# Fitting a nanobody to the helices of a quinol monooxygenase

A helical surface rich in alanine poses an awkward chemical problem. Methyl groups offer little to grip, helix backbones spend most of their hydrogen bonding on themselves, and the leucines that could be buried lie among charged side chains that prefer water. That is the kind of site a nanobody (VHH) faces on this putative quinol monooxygenase from Acetobacteraceae.

Target: MSRIALIVTFEVRPGCHAALLDLMRRHAAACLADEPGLERFDVLEAMDAAGRPDPLRLMLYEVFRDQAAREAHWAKPRHEATKAAFAPLIEGRSSQLCRLGPD

Starting nanobody: QVQLVETGGGLVQPGGSLRLSCTASGFTSIALYSTWYRQAPGKQRELVAVIVDYVGITNYTDSVRGRFTISRDNTKNMVYLQMNSLKPEDTAVYYCNVFGSPSWGQGTQVTVSS

Nothing here is measured: the structures come from a prediction model, and each mutation's effect is inferred from how that model rates the interface. Numbering runs sequentially along each chain and follows no antibody scheme. Mutations are always in the binder, and each step is made on the running best. At first that is the starting nanobody, which the model cannot place on the target with confidence.

## Aromatic side chains in CDR1 and CDR3

Step 1 is Y33H in CDR1, which is predicted to leave the binder's hold on the target looser than that of the running best. Histidine keeps a ring but is smaller and more polar, and lacks tyrosine's far-reaching hydroxyl. Neither version docks convincingly, so no particular contact can be blamed. Y33 stays.

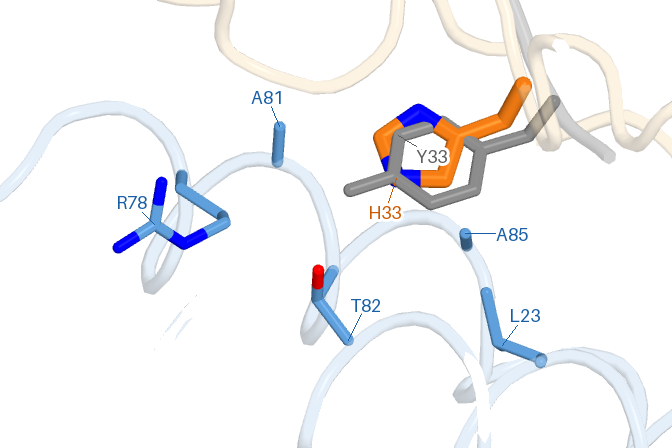
Y33H beside target L23, R78, A81, T82 and A85, with the old side chain gray, the new one orange and target residues blue, as in all the close-ups. Here and below, any dashes link polar atoms that lie close in one sampled model; the description keeps to bonds found in a majority of the models.

Step 2, F99Q in CDR3, makes the nanobody bind worse in the model. A flat hydrophobic ring becomes a flexible amide that is more costly to take out of water. That could matter, but the pose is uncertain before and after. F99 is retained.

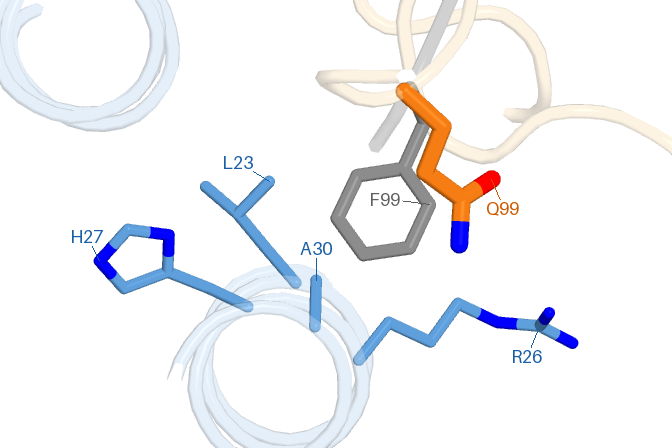
F99Q with target L23, R26, H27 and A30.

## CDR2 and its neighbouring loops

Step 3 tries V50P at the start of CDR2, and next to the running best this variant is expected to bind worse. Proline removes a backbone NH and generally suits a β-strand poorly, whereas valine favors one. With no reliable pose for either, that explanation rests on general chemistry.

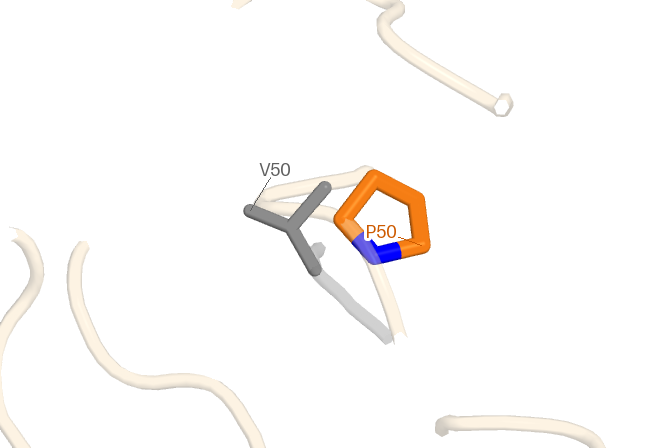
V50P, with the old binder laid onto the new pose and no target residue near enough to draw.

Step 4 pairs V55I in CDR2 with G100K in CDR3, and the predicted hold loosens. The first adds a carbon to a branched side chain, while the second puts a long, positively charged one on a formerly flexible stretch of backbone. The placement remains unresolved and their effects cannot be separated, so both are dropped.

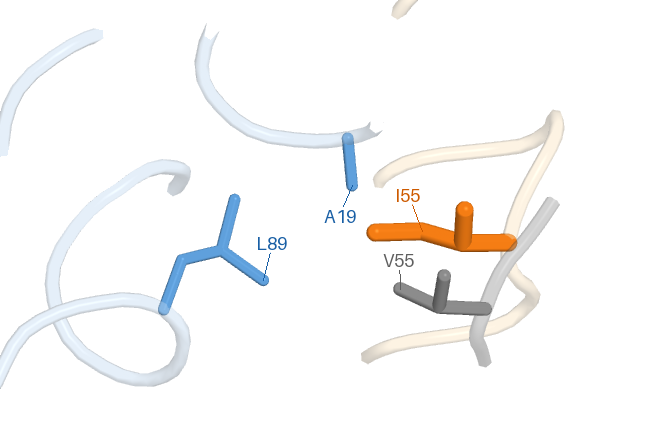
V55I with target A19 and L89.

Step 5 combines V50Y and V55I, both in CDR2, for worse computed binding. Each adds bulk, the tyrosine far more. V55I has now appeared in two unfavorable pairs, but never alone, and without trustworthy contacts it cannot be singled out.

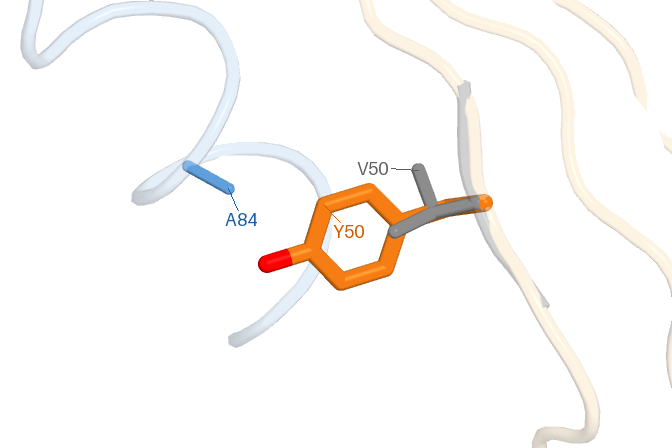
V50Y near target A84, with the old binder laid onto the new pose.

Step 6 brings I30F in CDR1 together with F99W in CDR3. Compared with the running best, the variant is predicted to bind worse. Larger rings offer more surface to bury, but only if the partner has room for them. These produce no dependable docking, and I30 and F99 remain.

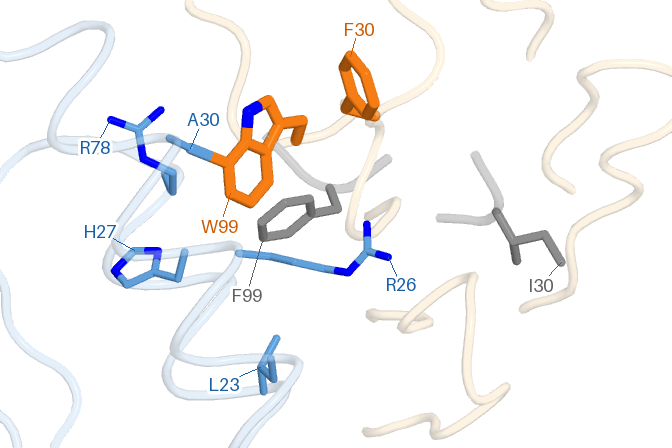
I30F and F99W with target L23, R26, H27, A30 and R78.

Step 7 is V50I by itself, and it leaves the modelled grip weaker. Isoleucine preserves valine's branching and hydrophobicity while adding just one carbon. Even this conservative change is disfavored, though the uncertain poses do not show why.

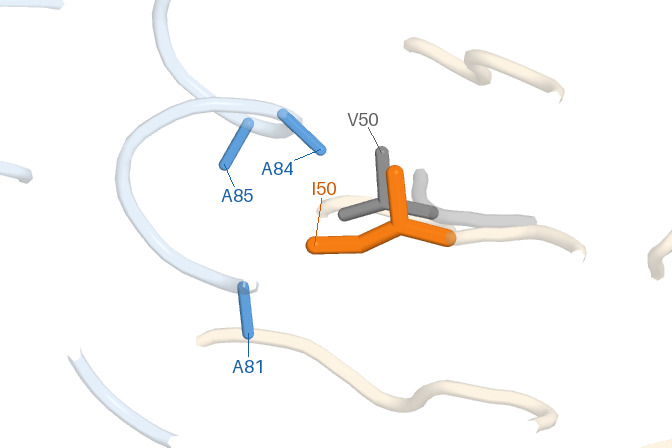
V50I with target A81, A84 and A85.

Step 8, Y54F in CDR2, makes the expected binding worse. The ring stays and only the hydroxyl goes. It is tempting to invoke a lost hydrogen bond, but neither model is firm enough to establish one.

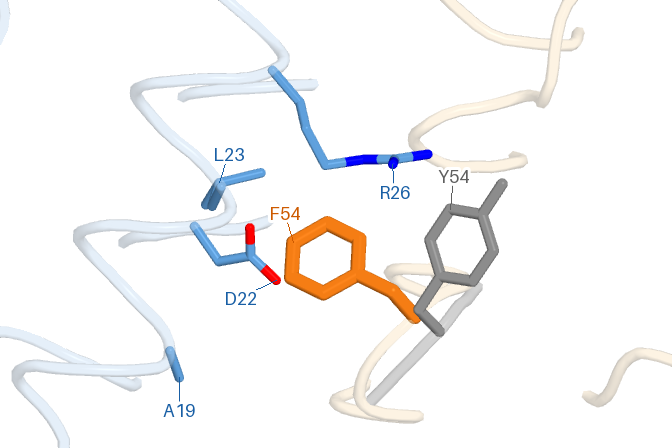
Y54F near target A19, D22, L23 and R26, with the old binder laid onto the new pose.

Step 9 makes two CDR2 mutations, V50T and Y54W, and the variant falls below the running best in predicted binding. Threonine has about valine's shape with a hydroxyl replacing a methyl, and tryptophan enlarges the ring at 54. The binder still finds no clear seat, and either mutation could be responsible.

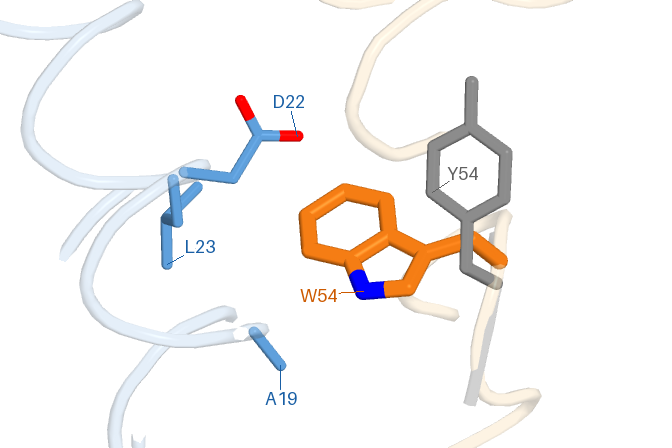
Y54W with target A19, D22 and L23.

Step 10, V50G, loosens the computed hold. Glycine removes the side chain and frees the backbone. Since proline, isoleucine and glycine each do worse on their own, valine's size and strand preference may suit this position, although the comparisons all involve doubtful poses.

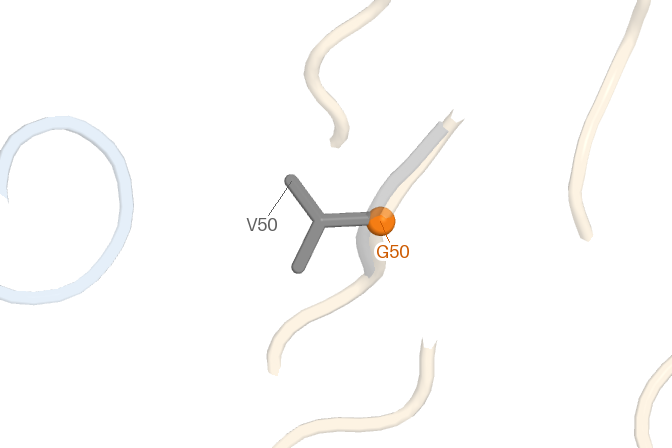
V50G, with the old binder laid onto the new pose and no target residue within drawing range.

Step 11 joins V50P in CDR2 to F99H in CDR3, and the model expects worse binding. A smaller, more polar ring at 99 does not make up for a proline already disfavored alone. There are again no credible contacts to interpret, and the starting nanobody remains the running best.

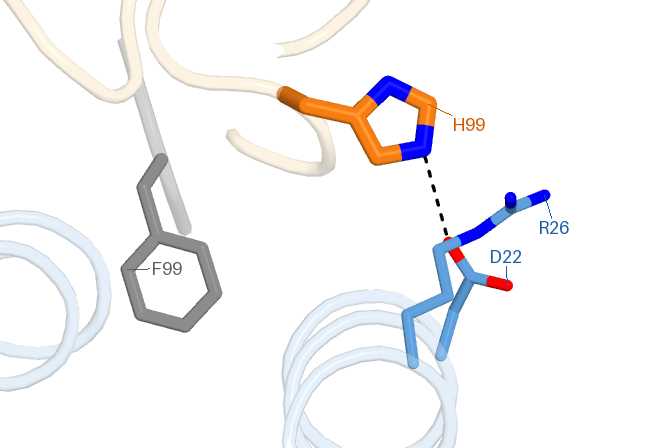
F99H near target D22 and R26, with the old binder laid onto the new pose.

Step 12 combines A31P in CDR1 with Y54S in CDR2, and next to the running best this variant is predicted to bind better. Where the parent had no dependable pose, there is now an interface to read. Binder P31 only grazes target R26, and binder S54 makes no lasting contact with the target.

The gain is therefore probably indirect. Proline may restrict CDR1 to a useful shape, or replacing the bulky tyrosine may let CDR2 settle closer. Neither mutation is tested alone, so both share the credit and both are carried forward.

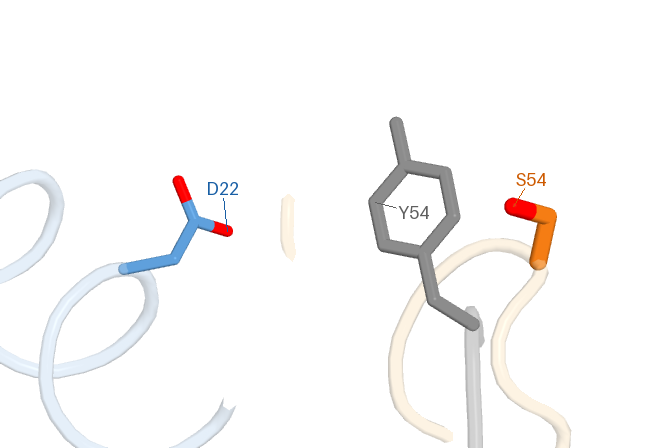
Y54S with target D22.

## CDR1, CDR2 and the helix faces

Step 13 is L32P in CDR1, which leaves the predicted hold much tighter than that of the running best. Leucine rests against target L23 and R26, and proline keeps those same partners, offering its nonpolar ring to the leucine and probably to the hydrocarbon stem of the arginine.

What is new lies next door, where binder Y33 gains a hydrogen bond to the backbone of target T82. A reasonable inference is that consecutive prolines at 31 and 32 stiffen the loop and aim the tyrosine more precisely. P32 joins the running best.

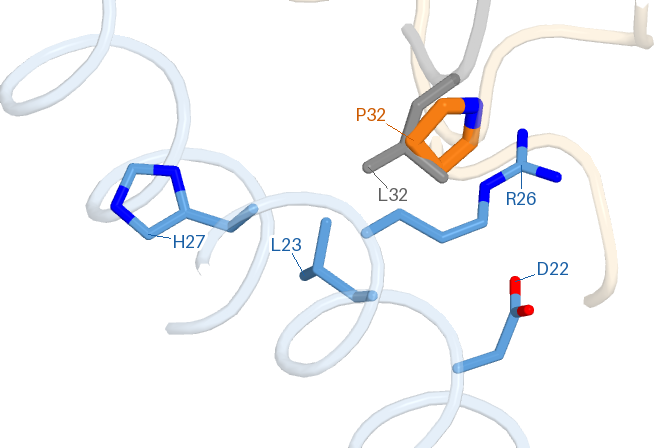
L32P with target D22, L23, R26 and H27.

Step 14, P31T in CDR1 plus V50W in CDR2, makes the nanobody bind far worse in the model. Beforehand, binder P31 brushes target R26 and binder V50 sits against target A84 and A85. Afterwards the model can no longer place the binder reliably.

A valine lying against alanines is already close to the helix backbone, so tryptophan may simply not fit. Threonine also gives up proline's constraint on the loop. Either could explain the drop, and neither is kept.

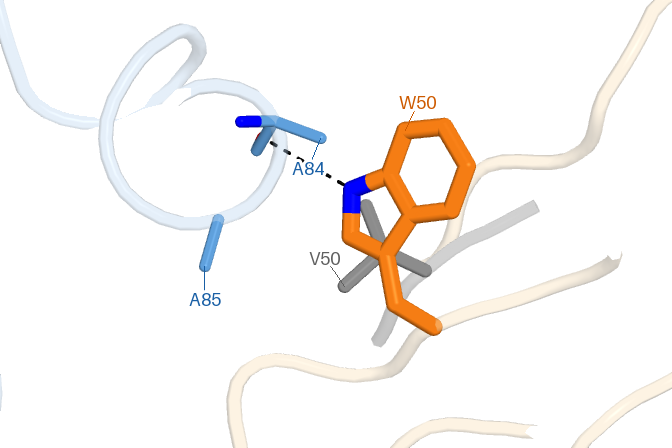
V50W with target A84 and A85.

Step 15 pairs P31L in CDR1 with V52A in CDR2. Against the running best, this variant is expected to bind far worse. The parent has the light touch of binder P31 on target R26 and the packing of binder V52 against target A85, while the variant has no well-defined pose.

Trimming valine to alanine could leave a gap that the target's small side chain cannot fill. This is also the second large loss involving removal of P31, consistent with a role in shaping the loop, but each time another mutation comes along. P31 and V52 stay.

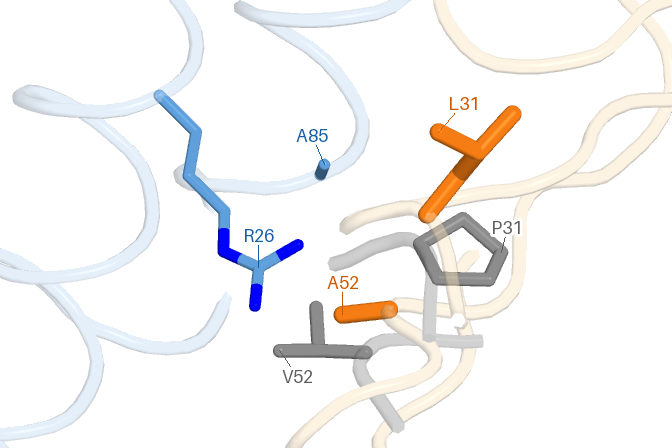
P31L and V52A with target R26 and A85.

Step 16 makes S29G and S34D, both in CDR1, and the predicted hold tightens. Binder S29 has a marginal contact with target R26, which glycine does not maintain. Position 34 has no consistent target contact as either serine or aspartate, and binder P32 no longer packs against target L23.

The contacts do not explain this improvement. Glycine might ease a backbone turn, or aspartate might alter the local electrostatics, but no salt bridge to the target appears. The two are kept as a pair.

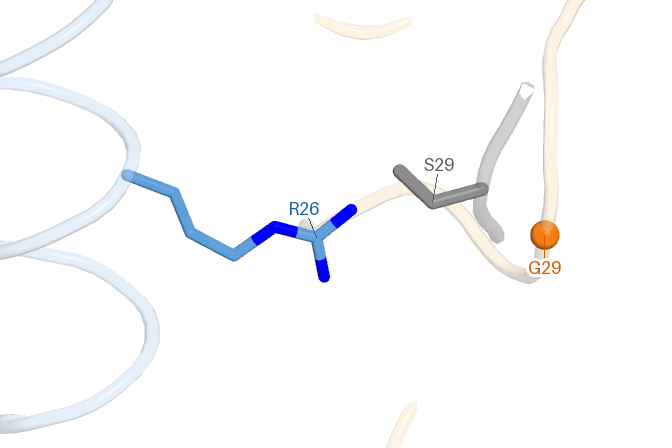
S29G with target R26.

## The whole interface

The best design overall carries S29G, A31P, L32P, S34D and Y54S. It is predicted to bind far better than the starting nanobody, with a confidently modelled interface.

Its sequence is: QVQLVETGGGLVQPGGSLRLSCTASGFTGIPPYDTWYRQAPGKQRELVAVIVDSVGITNYTDSVRGRFTISRDNTKNMVYLQMNSLKPEDTAVYYCNVFGSPSWGQGTQVTVSS

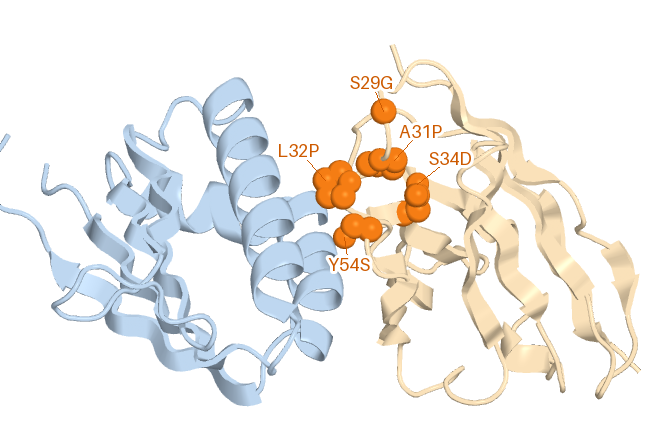
The whole final complex, with the target pale blue, the binder pale orange and side chains that differ from the start shown as orange spheres.

The predictions favor a mostly nonpolar fit with a few well-placed hydrogen bonds. Binder Y33 lies against target L23, A81, T82 and A85 and hydrogen bonds to target T82, including its backbone, which suggests a need for a ring with a polar tip. Binder F99 lays a hydrophobic ring against target R26, H27 and A30. Target R26 also packs against binder P32 and hydrogen bonds to the backbone of binder I30, so this arginine is engaged without an acidic partner.

CDR2 supplies compact, branched side chains. Binder V50 covers target A84 and A85, binder V52 meets target A85, binder V55 meets target A19, and binder I57 rests on target P88 and L89. Binder N59 adds an amide that packs against target P88 and hydrogen bonds to the backbone of target A84.

The models favor proline at binder position 32 and, on evidence from paired mutations only, proline at 31, valine at 52 and serine at 54. They argue against resizing V50 or making Y33 or F99 more polar, although much of that evidence comes from uncertain poses. None of the attempts to add aromatic bulk helps. What this target appears to want is a well-shaped CDR1 that presents its tyrosine, with modest hydrophobic side chains lying close against the helices.